# An antibody Fv against glutaredoxin, side chain by side chain

The starting design is an antibody Fv, a pair of heavy and light variable domains, with no reliably predicted way of sitting on its target, the small redox protein glutaredoxin. All structures and binding effects here come from predicted complexes and calculations on their interfaces, not from measurement.

Target sequence: MAMTKTKELVSSNAVVVFSKTYCPYCTSVKKLLDQLGAKYKVVELDTESDGSEIQTALAEWTGQRTVPNVFIGGKHIGGCDSTTAKHSQGQLVPLLTEAGAV

Starting design: VH: EVQLVQSGAEVKKPGSSVKVSCKASGGIFSYLLISWVRQAPGQGLEWMGGIFTMFGITNYAQKFQGRVTITADESTSTAYMELSSLRSEDTAVYYCAREADDDYVLASWGQGTLVTVSS VL: NFMLTQPHSVSESPGKTVTISCTRSSGSIGSDYIYWYQQRPGSAPTTVIYRDNKRPSGVPDRFSGSIDSSSNSASLTISGLKTEDEADYYCQSYEESRQPTVFGGGTKLTVL

A model of the two together, with the target as the first chain:
């Protein structure tokens, strides 16, 4: 079931980025995380066989249908704007550290 | 609140290029997602492309691929849209808008730049 | 990719209610959020509805948005029409593939 799979992906990884391969905002978030030295799991919804079901589950669970959809330490962070805002506020690196991603 | 101020109106000849500027204030420029939308006289809105300013990552509408170049200059907090090989059909008001990526809404719009292509 | 189709024009009297439709040509209307913009002559567009049915601060509550899965369409509803509501209205969504932004053709609202 896609909801169960989605929640397991989030709970079993320090950072999960739900993404699409063609999305420049997804690329931007990945580059920010790379720049910070973070370990993260990417789920490319456009290449996953159940990607649309996962995206529907994310929308039901978090209220966010859009990609990138970022989780750190099991907490829903949001998309590119939310992730970069936390970085500019000095909050992103502490979240990554707490989750064990850096 | 992000505010966007664009360069002034331009008159261009067919076959030339135009470069419209969009200066941002009220936010951190390197985290902005800037889109370009045009509107020909009496017509609807047409998305041309956009840029995530931090890494210069661009996305272009297929119709404009090959003719449009979108860039950003962090030192001046300014995004640019350049359209080449201008035709009379390119006469339009060109808008920049800040895209909120969590919502994909065009939340803040520049005032628009009229580009007239005439011989 | 898909298109968003709007009526070219609608008109209604002050104090009445108007509904502007936005029909998606392929794929489900519920697949991607719908946004609505108001544009007065000579001005840049402004957002009146985001994420299907939410209003930005400063937009009167007489503006509302809705989704209808059976007709595969979104609607902007304006109640208690005022002459100041006379404008062009655009719906907007994303294209899942390569163009993140798709606009409807626009609807001219006349308040008679």
């Amino acid at each position: 079931m896609a909801m169960t799979k989605t929640k397991e992906l989030v709970s079993s990884n320090a950072v999960v980025v739900f993404s699409k391969t063609y999305c420049p905002y997804c690329t931007s978030v990945k580059k920010l995380l790379d720049q910070l030295g973070a370990k993260y799991k990417v789920v490319e919804l456009d290449t996953e066989s159940d990607g649309s079901e996962i995206q529907t589950a994310l929308a039901e669970w978090t209220g966010q249908r859009t990609v990138p959809n970022v989780f750190i330490g099991g907490k829903h962070i949001g998309g590119c704007d939310s992730t970069t805002a936390k970085h500019s506020q000095g909050q992103l690196v502490p979240l990554l550290t707490e989750a064990g991603a850096v | 609140e992000v505010q966007l101020v664009q360069s002034g109106a331009e008159v261009k000849k067919p076959g030339s290029s135009v470069k419209v500027s969009c200066k941002a204030s009220g936010g951190i420029f390197s985290y902005l997602l800037i889109s370009w939308v045009r509107q020909a006289p009496g017509q609807g809105l047409e998305w041309m492309g956009g840029i995530f300013t931090m890494f210069g990552i661009t996305n272009y509408a297929q119709k404009f691929q090959g003719r449009v170049t979108i860039t950003a200059d962090e030192s001046t907090s300014t995004a640019y849209m350049e359209l080449s090989s201008l035709r009379s059909e390119d006469t339009a008001v060109y808008y920049c808008a800040r895209e909120a990526d969590d919502d994909y809404v065009l939340a803040s719009w520049g005032q628009g730049t009229l580009v007239t292509v005439s011989s | 990719n898909f298109m968003l189709t709007q009526p070219h024009s609608v008109s209604e009297s002050p104090g009445k209610t108007v509904t502007i439709s936005c029909t998606r040509s392929s794929g489900s209307i519920g697949s991607d959020y719908i946004y609505w913009y108001q544009q007065r002559p000579g001005s840049a567009p402004t957002t009146v509805i985001y994420r299907d049915n939410k209003r930005p601060s400063g937009v009167p509550d007489r503006f509302s948005g809705s989704i209808d899965s059976s007709s595969n369409s979104a609607s902007l509803t304006i109640s208690g029409l005022k002459t100041e509501d006379e404008a062009d209205y655009y719906c907007q969504s994303y294209e899942e593939s390569r163009q993140p932004t798709v606009f409807g053709g626009g609807t001219k609202l006349t308040v008679l």

The prefixes H: and L: mark the binder's heavy and light chains, and residues without a prefix belong to the target. Numbering is sequential along each chain and follows no antibody scheme. Each mutant is made from the running best, initially the starting design, and compared with it.

## CDR-H3 and the first loop of each chain

H:D101S replaces an aspartate in CDR-H3 with serine. The uncertain starting pose leaves the aspartate's contacts unknown. The edit is predicted to improve binding, and this mutant becomes the running best. H:Ser101 lies against Tyr25 and Cys80 and hydrogen bonds with Asp81, using both side chain and backbone. An aspartate in the same place would probably be repelled by Asp81, whereas a small, neutral hydroxyl can donate a hydrogen bond to it.

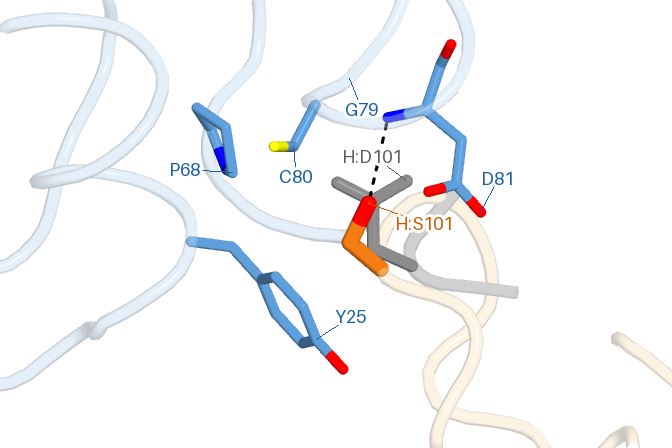
H:D101S, with the old side chain in gray, the new one in orange, and target residues Tyr25, Pro68, Gly79, Cys80 and Asp81 in blue. Here and below, any dashes link polar atoms that lie close in one sampled model; some don't hold up in repeat predictions, and the text doesn't count them.

In CDR-L1, L:S31L puts leucine in place of a serine that only grazes Arg65. The modelled interaction is essentially unchanged, and the edit is not kept. Leucine makes the same glancing contact, which suggests that the position is too peripheral for extra hydrophobic surface to be buried.

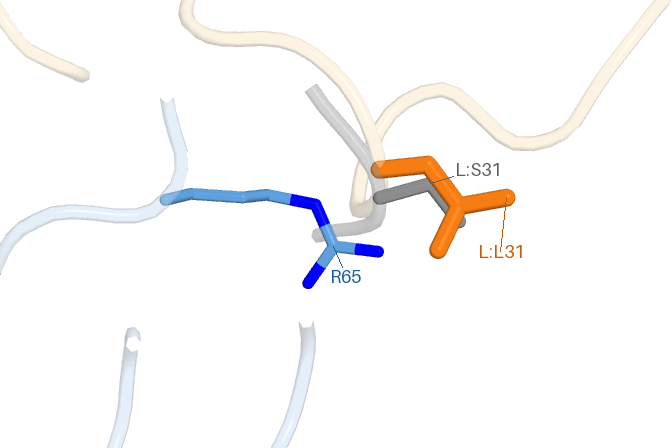
L:S31L beside target residue Arg65.

H:Y31N + H:A100L changes a CDR-H1 tyrosine that rests on Thr84 and a CDR-H3 alanine that brushes Asp81. The calculation favors the pair, and both edits are carried forward. H:Asn31 keeps the Thr84 contact and adds a hydrogen bond to Ser88, a turn further along the same helix, while H:Leu100 still scarcely reaches Asp81. Elsewhere, H:Phe52 and H:Met54 meet Thr84 and H:Asn59 meets Pro24, although H:Arg98 loses its salt bridge with Asp81 and H:Glu99 its packing against Tyr25. A smaller residue at H:31 may let the heavy chain settle differently on the helix, but neither edit can be credited alone.

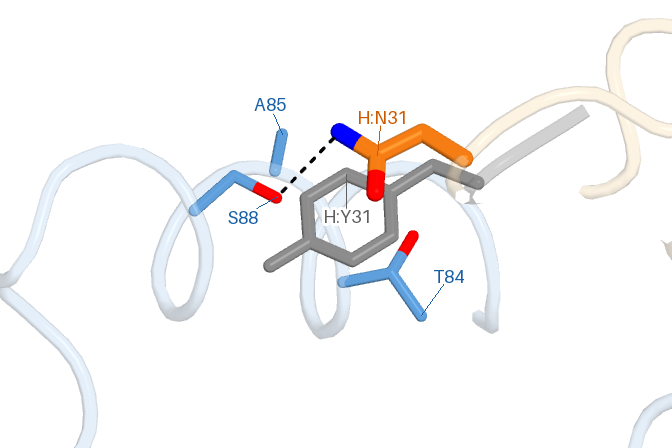
H:Y31N near Thr84, Ala85 and Ser88, with the old binder superimposed on the new pose.

## The third loops, around Thr66 and Asp81

H:D102A + L:Y94W alters both third loops. H:Asp102 hydrogen bonds to the target backbone from Gly79 through Ser82, to the Ser82 side chain and, through its own backbone, to Thr66. L:Tyr94 only skims Thr66. The modelled interaction gets much weaker, and the mutant is set aside. H:Ala102 retains just faint contacts, and H:Tyr104 loses its hold on Thr66 and Val67, though L:Trp94 now reaches Tyr25 and H:Ile57 reaches Lys31. Cys80 begins a helix, where exposed backbone NH groups typically welcome a carboxylate. Losing that arrangement is the likely cost, even with the like charge of Asp81 nearby, but the tryptophan may also contribute.

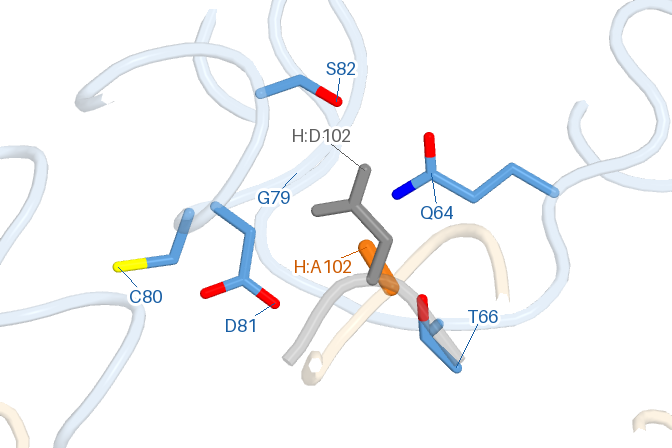
H:D102A with Gln64, Thr66 and the target segment from Gly79 to Ser82.

## CDR-H2 and the helix bearing Tyr25

H:F55N exchanges phenylalanine for asparagine where the ring lies across Ser28, Lys31, Leu32 and Gln35. This edit is predicted to impair binding, so the phenylalanine stays. H:Asn55 finds no lasting contact, H:Phe52 shifts from Cys80 and Thr84 toward Pro24 and Tyr25, and H:Asn31 loses its bond to Ser88. Leu32 and the aliphatic part of Lys31 offer a nonpolar surface that a short amide probably cannot cover.

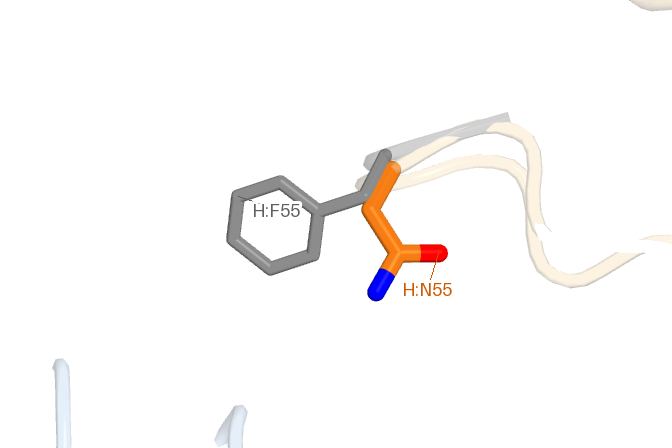
H:F55N, with the old binder superimposed on the new pose and no target residue near enough to be drawn.

H:F52L substitutes leucine for a phenylalanine in contact with Ser28, Cys80 and Thr84. The modelled interaction gets stronger, making this the running best. H:Leu52 nestles against Pro24 and Tyr25 instead, and H:Ile57 gains contact with Lys31. The smaller, branched side chain appears to fit CDR-H2 more closely to this helix, a reminder that shape can matter more than hydrophobic area.

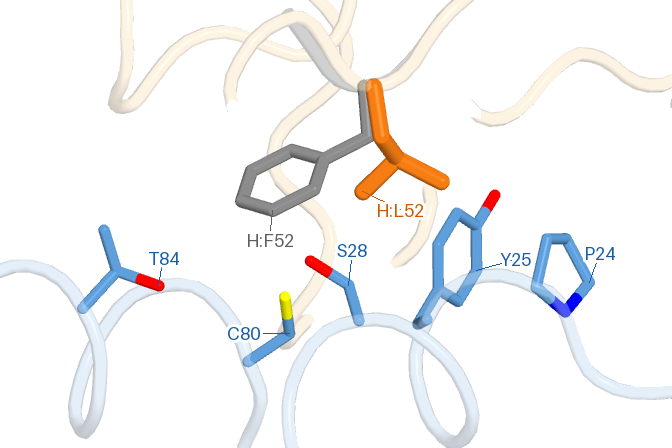
H:F52L among Pro24, Tyr25, Ser28, Cys80 and Thr84.

## The flanks at Arg65 and Thr84

L:D52E lengthens a CDR-L2 aspartate that has no consistent target contact at this stage. The calculation registers no real difference, and aspartate is retained. L:Glu52 does form a salt bridge with Arg65, but such a pair may only repay the cost of shedding water and ordering flexible side chains.

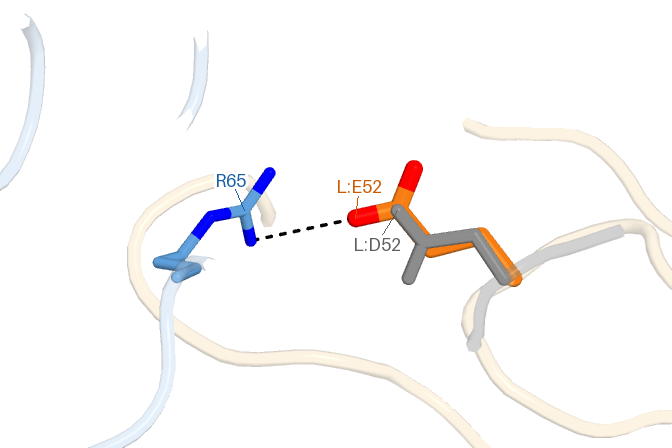
L:D52E beside target residue Arg65.

H:N31K places lysine where asparagine touches Thr84 and hydrogen bonds to Ser88. It is strongly disfavored by the calculation and is dropped. H:Lys31 lies against Thr84 and Ala85 without the Ser88 bond, and H:Ile57 parts from the target's Lys31. A long, charged side chain may be hard to accommodate against this helix, although these modest contact changes do not fully explain so large an effect.

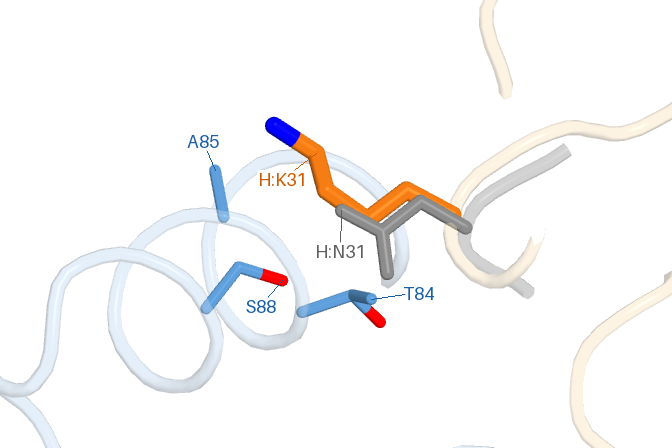
H:N31K with Thr84, Ala85 and Ser88.

## The Tyr25–Asp81 site and the surfaces around it

H:S101F introduces an aromatic ring where serine contacts Tyr25 and hydrogen bonds with Asp81. The edit is predicted to impair binding severely, and the running best stands. H:Phe101 presses against Tyr25, Cys80 and Asp81 and keeps its backbone hydrogen bond, but the hydroxyl's bonds are gone. L:Tyr33 also leaves Thr66, while L:Gly30 gains a backbone bond to Arg65. The ring seems to sacrifice well-placed polar contacts and to nudge neighboring loops.

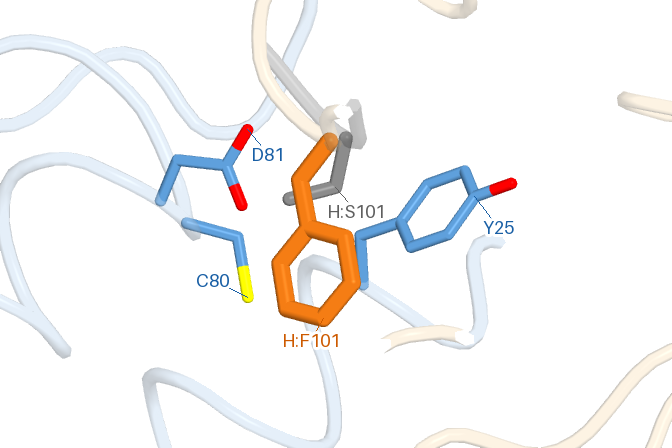
H:S101F with Tyr25, Cys80 and Asp81.

H:F55Y + L:Y33F adds a hydroxyl to one ring and removes it from another. H:Phe55 covers Ser28, Lys31, Leu32 and Gln35, and L:Tyr33 rests on Arg65 and Thr66. Together the edits make the modelled interaction far weaker, and neither is kept. H:Tyr55 hydrogen bonds to Gln35 but gives up Leu32, and L:Phe33 gives up Thr66. Contacts from H:Ile57 to Lys31 and from L:Glu96 to Tyr22 also disappear. The new hydrogen bond apparently cannot offset the lost packing, though either edit could be chiefly responsible.

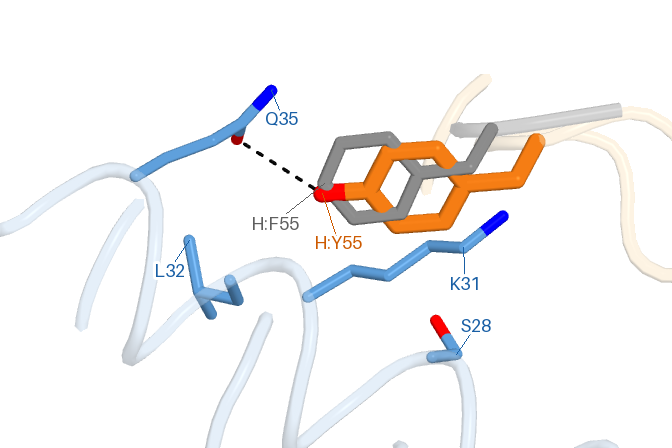
H:F55Y with Ser28, Lys31, Leu32 and Gln35.

H:S101I puts a branched aliphatic residue in place of the serine that engages Tyr25 and Asp81. The calculation disfavors it, so serine remains. H:Ile101 preserves the Tyr25 contact and the backbone bond to Asp81, but its side chain cannot hydrogen bond. Its neighbor H:Asp102 loses bonds to Thr66 and Gly79, and L:Tyr33 again leaves Thr66. Taken with aspartate and phenylalanine, this suggests that the site suits a small, uncharged, polar residue.

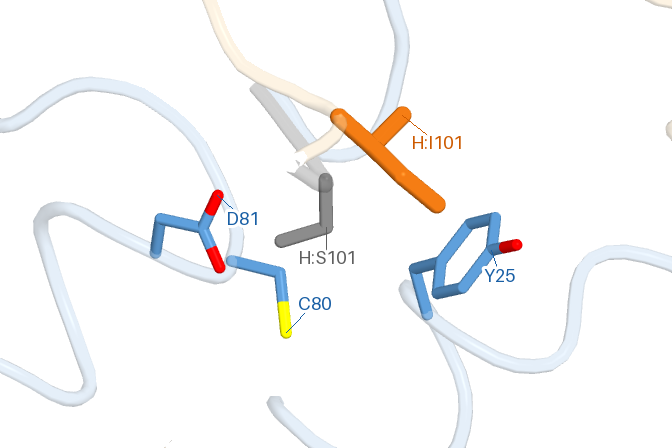
H:S101I with Tyr25, Cys80 and Asp81.

## CDR-L1 and CDR-H1 at the rim

L:D32N converts a CDR-L1 aspartate with no persistent target contact into its neutral amide. The modelled interaction gets much stronger, and the mutant takes over as the running best. L:Asn32 itself only brushes Arg65. Elsewhere, H:Glu99 gains packing with Tyr25, H:Ser101 with Cys80 and L:Tyr94 with Thr66, while H:Ile57 loses Pro24 and L:Glu96 its backbone bond to Tyr22. The asparagine's own contact does not explain the gain. Removing a charge may help the surrounding loops, which carry several acidic residues, settle against the target.

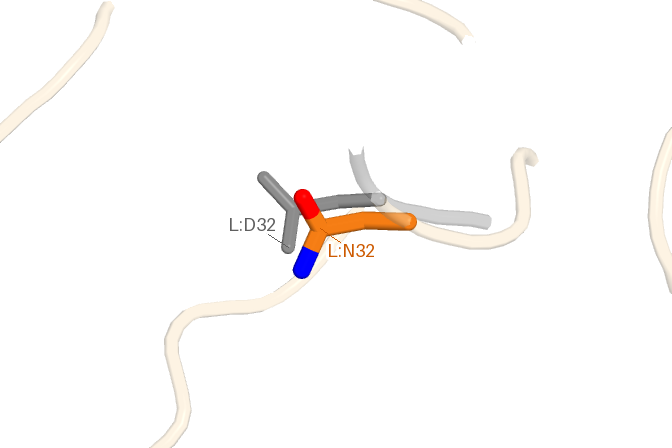
L:D32N, with no target residue near enough to be drawn.

H:N31S shortens the residue that touches Thr84 and bonds to Ser88. Predicted binding stays about level, and asparagine is kept. H:Ser31 holds Thr84 but not Ser88. H:Ile28 now meets Ser88, H:Met54 meets Leu32 and H:Arg98 pairs with Asp81, while H:Ser101 loses Cys80 and some of its bonding to Asp81. These trades may cancel. The Ser88 hydrogen bond thus looks dispensable, and the earlier lysine penalty more likely reflects size or charge.

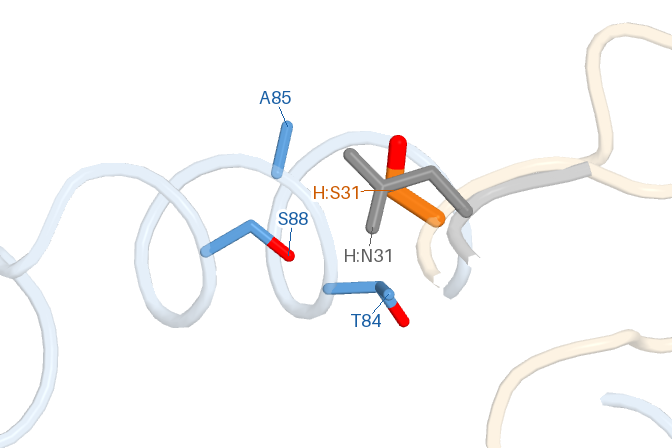
H:N31S with Thr84, Ala85 and Ser88.

H:S30L changes the adjacent serine, which is in marginal contact with Thr84. The calculation has no clear preference, leaving the running best as it is. Leucine engages Thr84 no more than serine does, probably because this position lies outside the closely packed area.

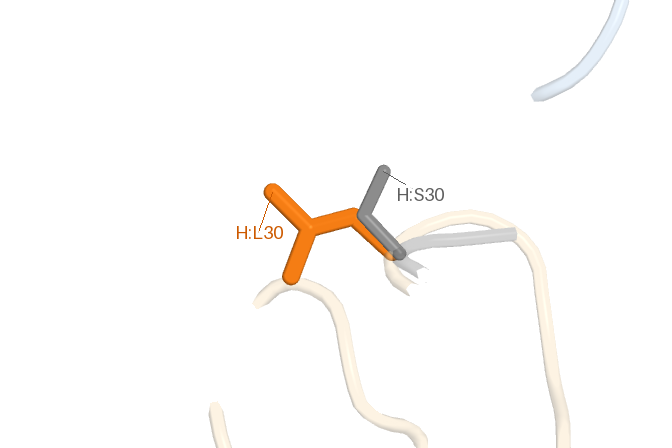
H:S30L, with no target residue within drawing range.

## CDR-H2 and CDR-H3 across the helices

H:I57H + H:D102R replaces an isoleucine lying along Thr27, Ser28 and Lys31, together with the aspartate that bonds to the backbone from Gly79 to Ser82. The combination is predicted to impair binding greatly and is not adopted. H:His57 hydrogen bonds to Ser28 and keeps Lys31 but loses Thr27. H:Arg102 lies against Gln64 and retains the backbone bond to Thr66, but the network at the start of the helix is gone. H:Leu52 and H:Glu99 also lose their packing against Tyr25. Arginine might seem a natural partner for Asp81, yet no salt bridge forms. The likely lesson is that the backbone here matters more than the nearby charge, although the histidine's share cannot be separated.

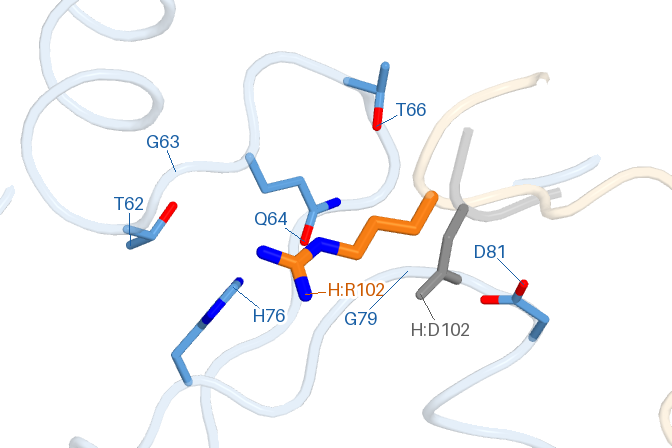
H:D102R with target residues including Gln64, Thr66, Gly79 and Asp81.

## The interface as a whole

The best design overall carries H:Y31N + H:F52L + H:A100L + H:D101S + L:D32N. Its modelled interaction is far stronger than that of the starting design, and its interface is predicted with confidence.

Final design: VH: EVQLVQSGAEVKKPGSSVKVSCKASGGIFSNLLISWVRQAPGQGLEWMGGILTMFGITNYAQKFQGRVTITADESTSTAYMELSSLRSEDTAVYYCARELSDDYVLASWGQGTLVTVSS VL: NFMLTQPHSVSESPGKTVTISCTRSSGSIGSNYIYWYQQRPGSAPTTVIYRDNKRPSGVPDRFSGSIDSSSNSASLTISGLKTEDEADYYCQSYEESRQPTVFGGGTKLTVL

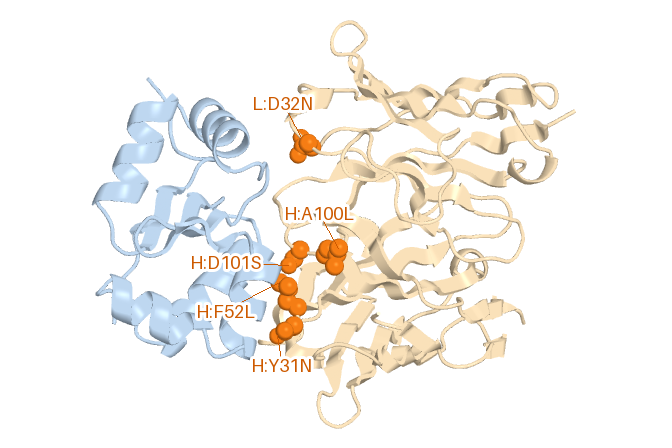
The whole final complex, with the target in pale blue, the binder in pale orange and the side chains that differ from the start as orange spheres.

Against this glutaredoxin, the predictions favor a polar center in CDR-H3. Serine at H:101 bonds with Asp81, and aspartate at H:102 caps the helix beginning at Cys80, although that aspartate is only ever replaced alongside another edit. Nearby, H:Leu33, H:Glu99, H:Tyr104 and L:Pro100 gather around Tyr25. Along the helix from Pro24 to Gln35, the favored side chains are hydrophobic: leucine at H:52 and phenylalanine at H:55, with H:Ile57 packing beside them. Against Thr84, either asparagine or serine serves at H:31.

In the light chain, the predictions prefer neutral asparagine to aspartate at L:32. L:Tyr33 and L:Tyr94 cover Thr66, L:Arg98 holds Tyr22, and in the final model L:Asp52 and L:Glu96 form salt bridges with Arg65 and Lys20, respectively.

The calculations argue against bulk or negative charge at H:101, lysine at H:31, a short polar residue at H:55 and, less directly, loss of the carboxylate at H:102. They give no reward for leucine at the peripheral positions H:30 and L:31, or for a longer acid at L:52.